# Side-chain replacements in a minibinder against a DUF4145 domain-containing protein

The target was a DUF4145 domain-containing protein from Pseudomonadota.

Target sequence: MILLKGHLLLEFMLSEGLSTRLSLTDQQIRKLSFREKLKALATATETDKGLTEALEFLEQLNRLRNRLAHEPFPKLETDLATWSDQVLHVFLKSKHQRYTPRTKITQAISALARSVYESASSEA

Starting binder: SPLMDGLRAAAAKSGKFFSQAMKDMHDAFMEMINAPPSTTKKDVKEGFDRIFAKLEKRLKDFLNQ

Computed backbone of the complex, before any changes:
Amino acid sequence: MILLKGHLLLEFMLSEGLSTRLSLTDQQIRKLSFREKLKALATATETDKGLTEALEFLEQLNRLRNRLAHEPFPKLETDLATWSDQVLHVFLKSKHQRYTPRTKITQAISALARSVYESASSEA
Amino acid sequence: SPLMDGLRAAAAKSGKFFSQAMKDMHDAFMEMINAPPSTTKKDVKEGFDRIFAKLEKRLKDFLNQ
């Protein structure tokens, strides 16, 4: 499932972003949920508006992933399509009308991951 | 996830491993962002799987030194 795989990769990147910015041990970071990692990173980076916007989209993604995990037959297609179109609009500044819904989701996740990576790598 | 736990443990022990893993992920994400429009379901499905495979290989190499 592309959503679950992307969520795992994003969680790893968030964990490393936290490790870079905060004095948290690996054991402490490992105990944080995805949502808790987002909140900790948002607090640490509140002056970086580009990352703040990415973290809000990541929060939305986490809620969609949680629906998938807790519902036997979740109907997420429209919500994921809307979410991915919004992310692509903000972070890739283009409309990807020729892309399949699955490709748009992959690209949206990748764009958010780029924002997390570039923020961690360019810390002041 | 045992793979992700292993990756975090390795990254905590080795800054070089951390940097290499993060660069691998970033390069793959950039390839996906820059990919031309694709009609093949296989290319999209395998995008993240290739990242996981590369990270797993990197972890195995690190543990074997």

All structures and binding outcomes below came from computation, and none was measured in an experiment.

## Design 1: F29→W

Binder F29, on helix 2, sat against target L9, M13, S110 and A113. Tryptophan here was predicted to be strongly deleterious, so the starting sequence remained the baseline. No reliable bound structure emerged. The larger indole may have been a poor fit for a site that accommodated a phenyl ring.

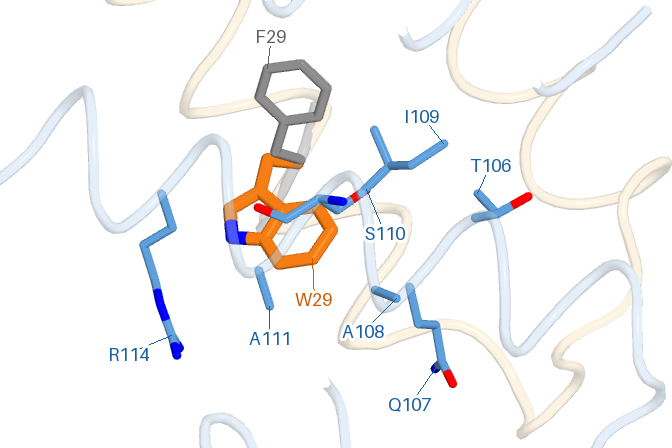
F29→W overlaid on the earlier pose near target I109, S110 and R114, with the old side chain gray, the new one orange and target residues blue. Throughout, dashed lines are the polar contacts of just the one model drawn; only those that persist from model to model count as bonds in the text.

## Design 2: P37→V

Binder P37 lay in the loop between helices 2 and 3, resting on target Y99. The predicted effect of valine was sharply negative, and it was dropped. The binder could not be placed with confidence. Proline both restricts the backbone and stacks well on aromatic rings, so losing either property could have mattered.

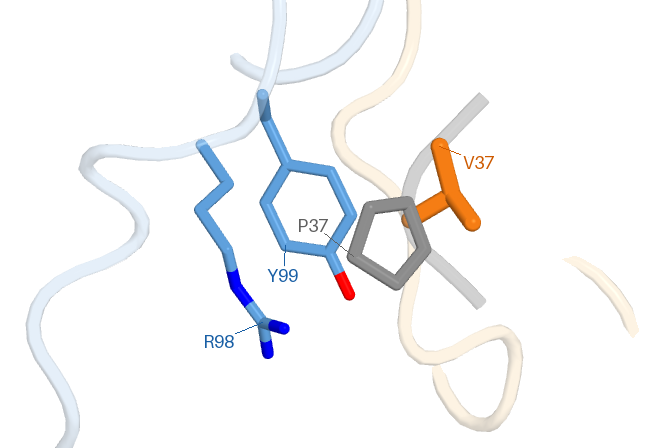
P37→V superimposed on the earlier pose, beside target R98 and Y99.

## Design 3: S38→I/F48→Y

Binder loop residue S38 only grazed target Y99, whereas F48, on helix 3, nestled among target I2, K5, G6, L9, T106 and I109. The pair was computed to be highly unfavorable and was not kept. The binding geometry became uncertain. Burying a tyrosine hydroxyl without a partner could have been costly, but a branched isoleucine might equally have distorted the loop.

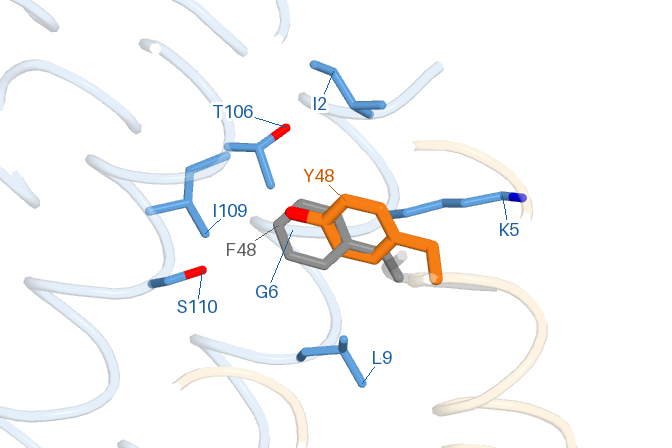
F48→Y among target I2, K5, G6, L9, T106 and I109.

## Design 4: F29→R/S38→A

These replacements removed the binder ring lying against target L9, M13, S110 and A113, along with the serine at the fringe of target Y99. Together they were predicted to be severely deleterious, and the baseline stood. There was no trustworthy complex to inspect. A charge in a mostly nonpolar site was the likelier problem, although the alanine was not tested separately.

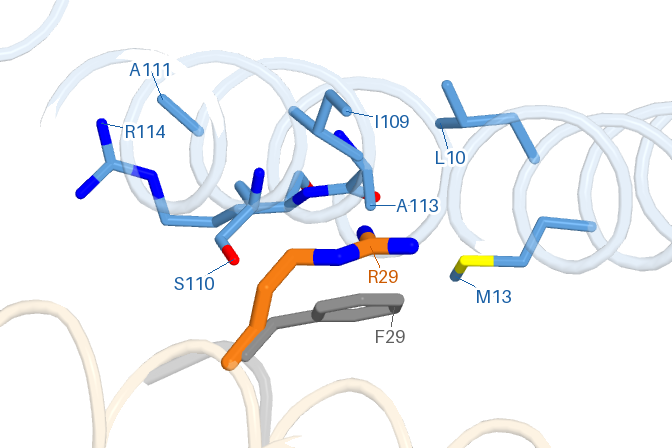
F29→R laid onto the earlier pose, near target M13, S110, A113 and R114.

## Design 5: I33→E/D49→E

Binder I33 touched target L92, S110, A111 and R114 and made a backbone hydrogen bond to Q107, while binder D49 formed a salt bridge with target K5. The combination had a large negative predicted effect and was discarded. It yielded no dependable binding mode. Since position 49 kept its charge, suspicion fell mainly on exchanging a packed isoleucine for a carboxylate.

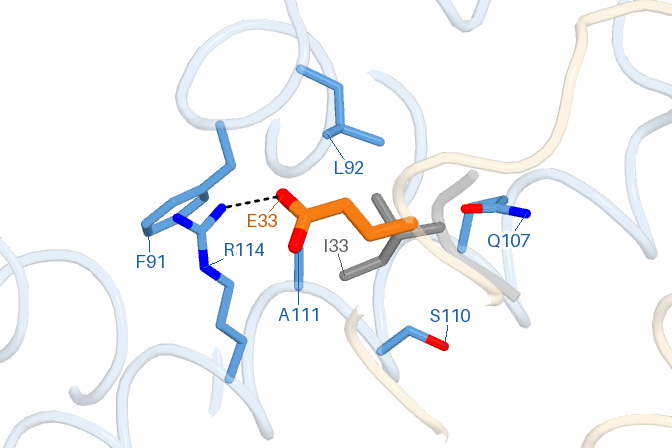
I33→E with target L92, Q107, S110, A111 and R114.

## Design 6: F18→V/A35→V

Binder F18, on helix 2, leaned on target E16, and loop residue A35 made a backbone hydrogen bond to target Y99. The two valines were computed to be very unfavorable, leaving the baseline unchanged. The binder's placement was unresolved. Valine branches close to the backbone, which might have strained the helix, the loop or both.

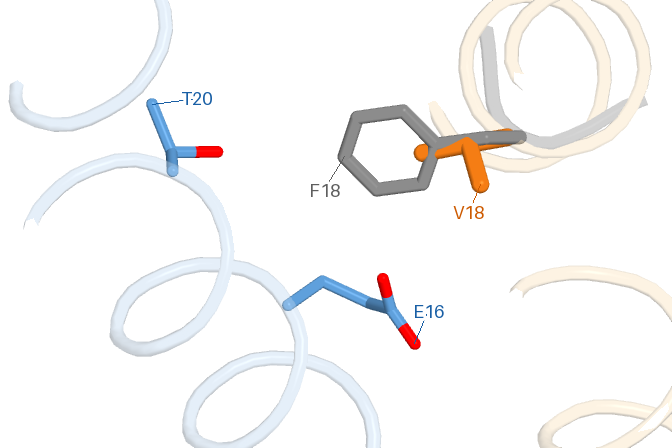
F18→V overlaid on the earlier pose, next to target E16 and T20.

## Design 7: F18→A

Here binder F18, with its ring against target E16, was replaced alone. Alanine was predicted to be strongly beneficial, and this design became the baseline.

A18 hardly reached E16, but binder A11 and A21 now met target F12. Binder R8 left F12 and lost a close like-charge approach to target R30. Removing a bulky ring from beside an acid probably let helices 1 and 2 settle around F12. The valine in design 6 was also small, but it favored helices less and came with a loop replacement.

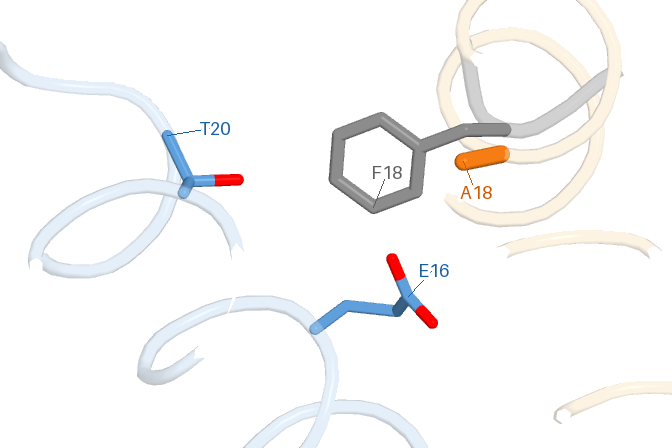
F18→A beside target E16 and T20.

## Design 8: K45→D

Binder K45, on helix 3, had no consistent target partner. Reversing its charge was predicted to be neutral, so lysine stayed. D45 formed a salt bridge with target R102, and binder D5 gained a backbone hydrogen bond to target R30. Meanwhile, binder R8 returned to target F12 and to the vicinity of the positive R30. That repulsion may have offset the gains, or an exposed salt bridge may have been worth little.

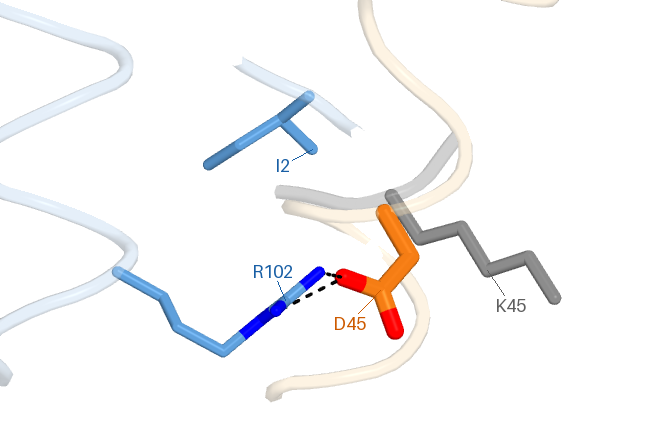
K45→D with target I2 and R102.

## Design 9: H26→G/I33→M

On binder helix 2, H26 lay against target Y117, and I33 against target L92, S110, A111 and R114. The predicted effect was negative, and neither replacement was retained. M33 preserved those contacts and the backbone hydrogen bond to target Q107, whereas G26 scarcely met Y117. Lost packing and glycine's low helix propensity were plausible causes, though a cost from the flexible methionine could not be excluded.

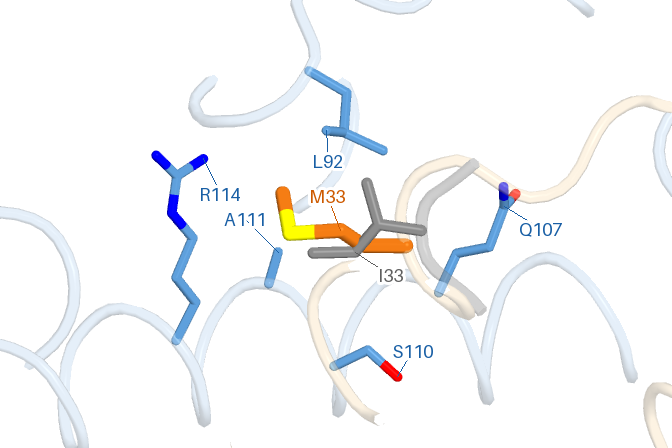
I33→M among target L92, Q107, S110, A111 and R114.

## Design 10: M25→F

Binder M25 reached from helix 2 to target L9, F12 and M13. Phenylalanine was computed to be strongly unfavorable and was rejected. The ring touched the same residues, and binder S1 even gained target L8, so the contacts did not explain the result. Perhaps methionine could bend into a space that a rigid ring fitted poorly.

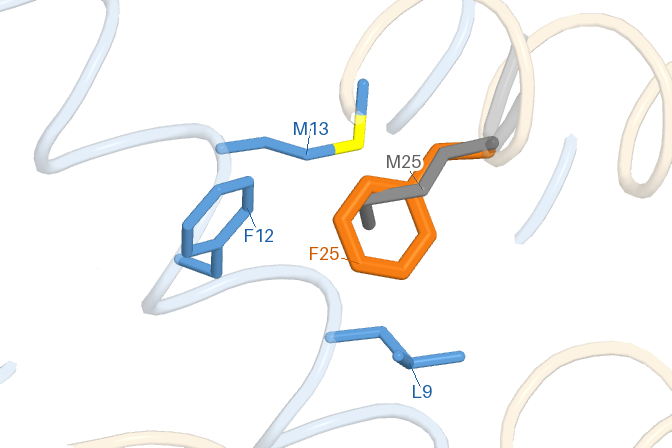
M25→F against target L9, F12 and M13.

## Design 11: I51→M

Binder I51, on helix 3, contacted target L9. Methionine made essentially no predicted difference, and the baseline kept isoleucine. M51 also rested on L9, suggesting that this position was not particular about which of the two hydrophobic shapes it held.

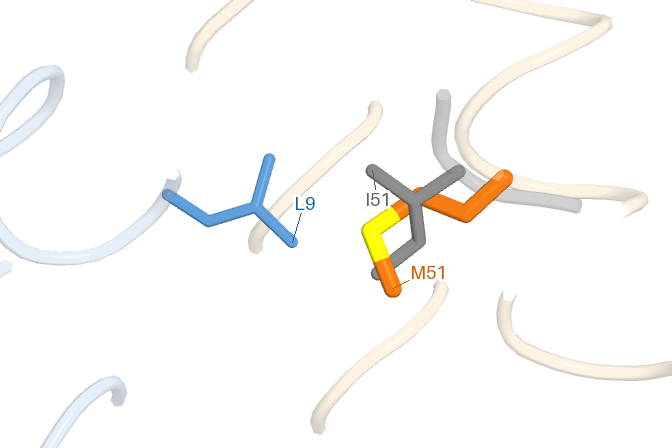
I51→M next to target L9.

## Design 12: A28→F/K41→D

Binder A28, on helix 2, had no lasting contact with the target, and K41, on helix 3, only brushed target R102. The pair was predicted to be beneficial and joined F18→A in the baseline.

F28 reached target L9. D41 hydrogen-bonded to target T100 and lay against R102, forming a salt bridge with it. Elsewhere, binder S1 picked up target L8 and binder I33 lost target A111. Both added hydrophobic coverage and a complementary charge near R102 could have helped, but their shares could not be separated.

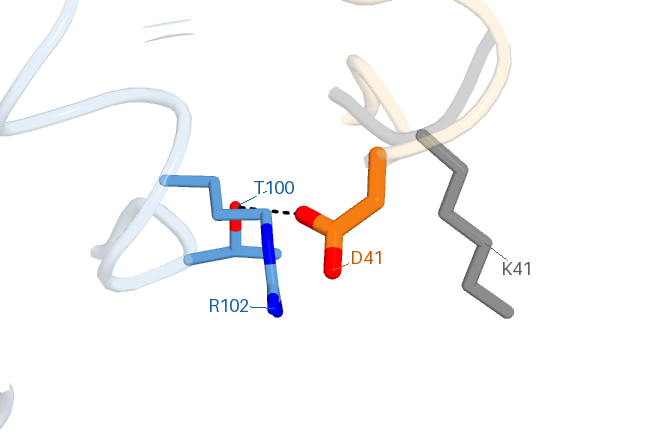
K41→D with target T100 and R102.

## Design 13: M4→F

Binder M4, on helix 1, covered target L8 and F12. The replacement was computed to be neutral and was not carried forward. F4 held both contacts and added target L9. Unlike position 25, this site near the chain's end apparently had room for a ring, though the extra contact brought no evident advantage.

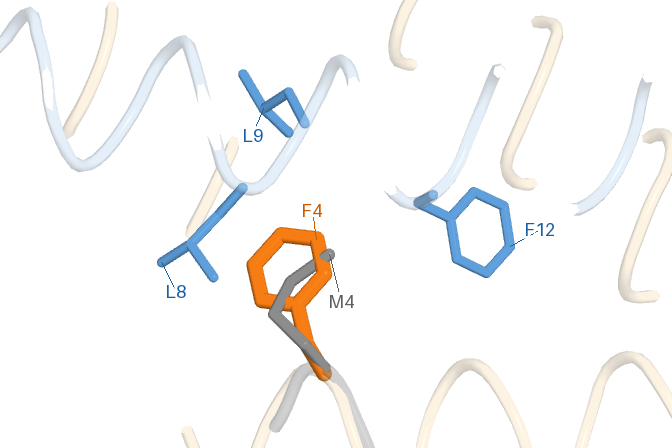
M4→F alongside target L8, L9 and F12.

## Design 14: R8→E/A21→Q

In this baseline, binder R8 touched target S15 and R30 and formed salt bridges with E16 and D26, while binder A21 met target F12. The predicted effect was negligible, so the baseline held. E8 gave up the salt bridges and lay against F12 and R30, and Q21 stayed on F12. Because this target patch carried both acids and bases, it may have accommodated either charge.

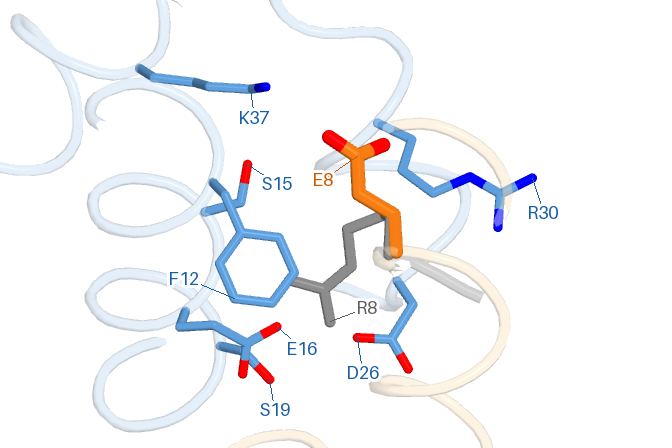
R8→E near target F12, S15, E16, D26 and R30.

## Design 15: A9→E/F48→W

Binder A9 made only glancing contact with target D26, and binder F48 now sat among target I2, K5, G6 and T106. This design was predicted to be neutral and was set aside.

E9 formed a salt bridge with target R30. W48 kept the old contacts, added target I109 and hydrogen-bonded to T106. Other packing shifted: binder M4 and I51 gained target L9 while F28 lost it, and binder V44 lost T106. Gains and losses may have cancelled. Tolerance of tryptophan argued against size alone as the trouble with tyrosine in design 3, although the backgrounds differed.

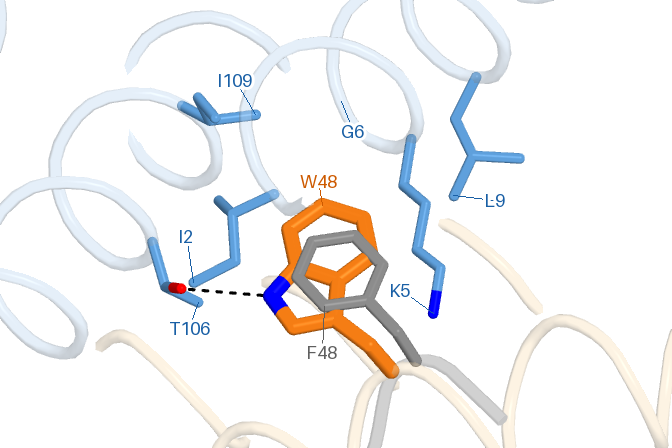
F48→W surrounded by target I2, K5, G6, L9, T106 and I109.

## Design 16: F52→Y

Binder F52, on helix 3, lay across target K5, L8 and L9. Tyrosine was computed to be neither favorable nor unfavorable, and phenylalanine remained. Y52 hydrogen-bonded to the backbone of K5 and still touched K5 and L9, but no longer L8. Binder M4 also lost target F12. The new bond possibly just paid for the lost packing.

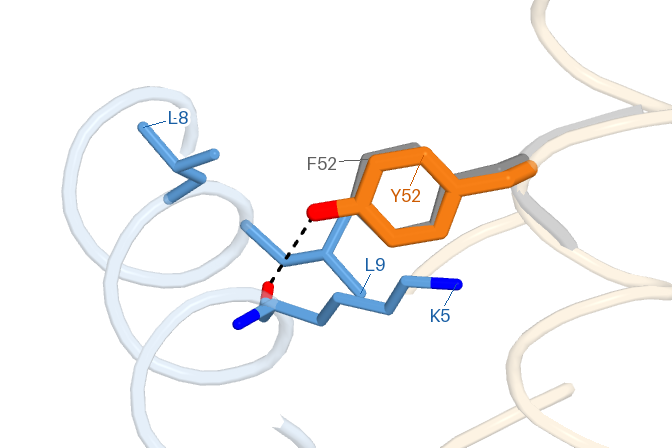
F52→Y with target K5, L8 and L9.

## Design 17: A11→S/A35→S

Binder A11 touched target F12, and binder A35 made its backbone hydrogen bond to target Y99. The serines had no appreciable predicted effect and were not adopted. Both interactions survived, probably because serine is nearly as small as alanine and the Y99 bond did not depend on the binder side chain.

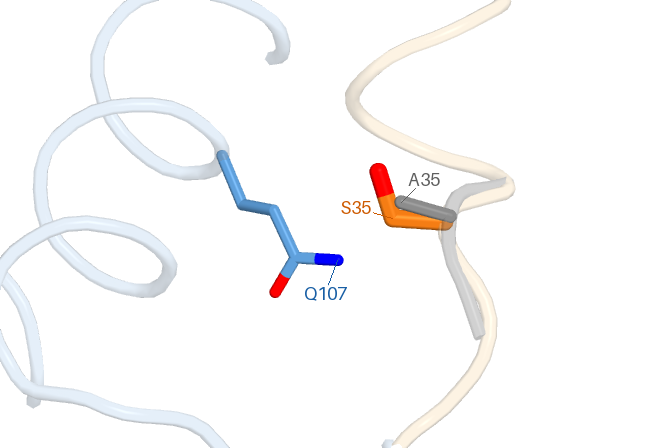
A35→S near target Q107.

## Design 18: H26→N/D41→P

Binder H26 rested on target Y117, while binder D41 held a hydrogen bond to target T100 and a salt bridge with R102. The pair was predicted to be neutral, and the baseline was unchanged.

N26 stayed on Y117. P41 lost the acid's polar interactions but sat against T100 and R102, with a backbone hydrogen bond to R102. Binder F29 gained a backbone hydrogen bond to target S110, and binder I33 lost target R114. Proline is often tolerated near the start of a helix, and its contacts may have compensated for the missing charge.

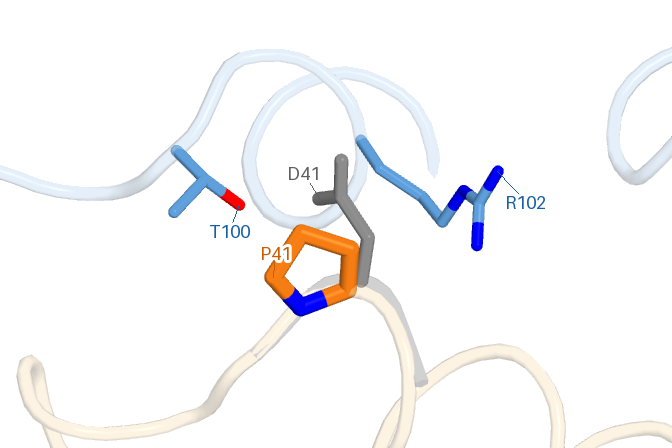
D41→P beside target T100 and R102.

## The resulting binder

Design 12, carrying F18→A/A28→F/K41→D, was the best overall and was computed to be far more favorable than the start.

Final sequence: SPLMDGLRAAAAKSGKFASQAMKDMHDFFMEMINAPPSTTDKDVKEGFDRIFAKLEKRLKDFLNQ

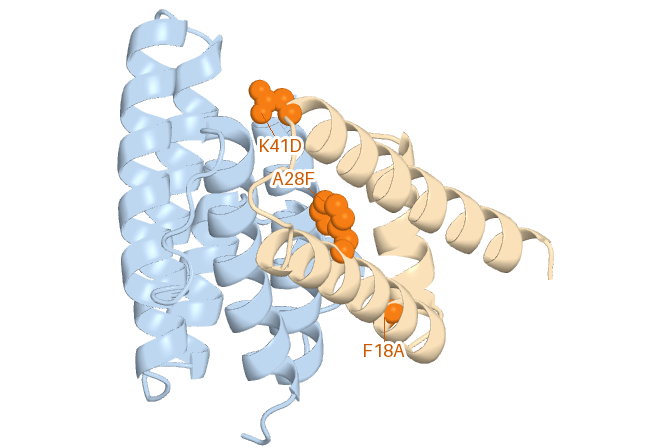
The whole final complex, with the target pale blue, the binder pale orange and the side chains of F18→A/A28→F/K41→D as orange spheres.

## What this target wanted from a binder

The predictions favored a closely fitted hydrophobic face over target L8, L9, F12 and M13 and the neighboring helix from T106 to Y117. Binder M22, M25, F29 and I33 supplied much of it from helix 2, flanked by M4 and L7 on helix 1 and the aromatics F48 and F52 on helix 3. Among the residues tried, position 25 preferred flexible methionine and position 29 phenylalanine. Position 18 did best with alanine, apparently leaving room for small residues to approach target F12.

Around that face, the favored design had binder P37 against target Y99 and an acid at binder position 49 facing target K5. F28 and D41 were predicted to help as a pair, although proline could stand in at 41 alongside N26. Binder positions 4, 51 and 52 accepted other hydrophobic or aromatic side chains, and extra salt bridges or hydrogen bonds did not reliably improve predicted binding.

The predictions argued most directly against phenylalanine at binder positions 18 and 25, tryptophan at 29 and valine at 37. Charges at 29 or 33, glycine at 26, tyrosine at 48 and branched side chains at 18, 35 or 38 also looked worth avoiding, though that evidence came only from paired replacements.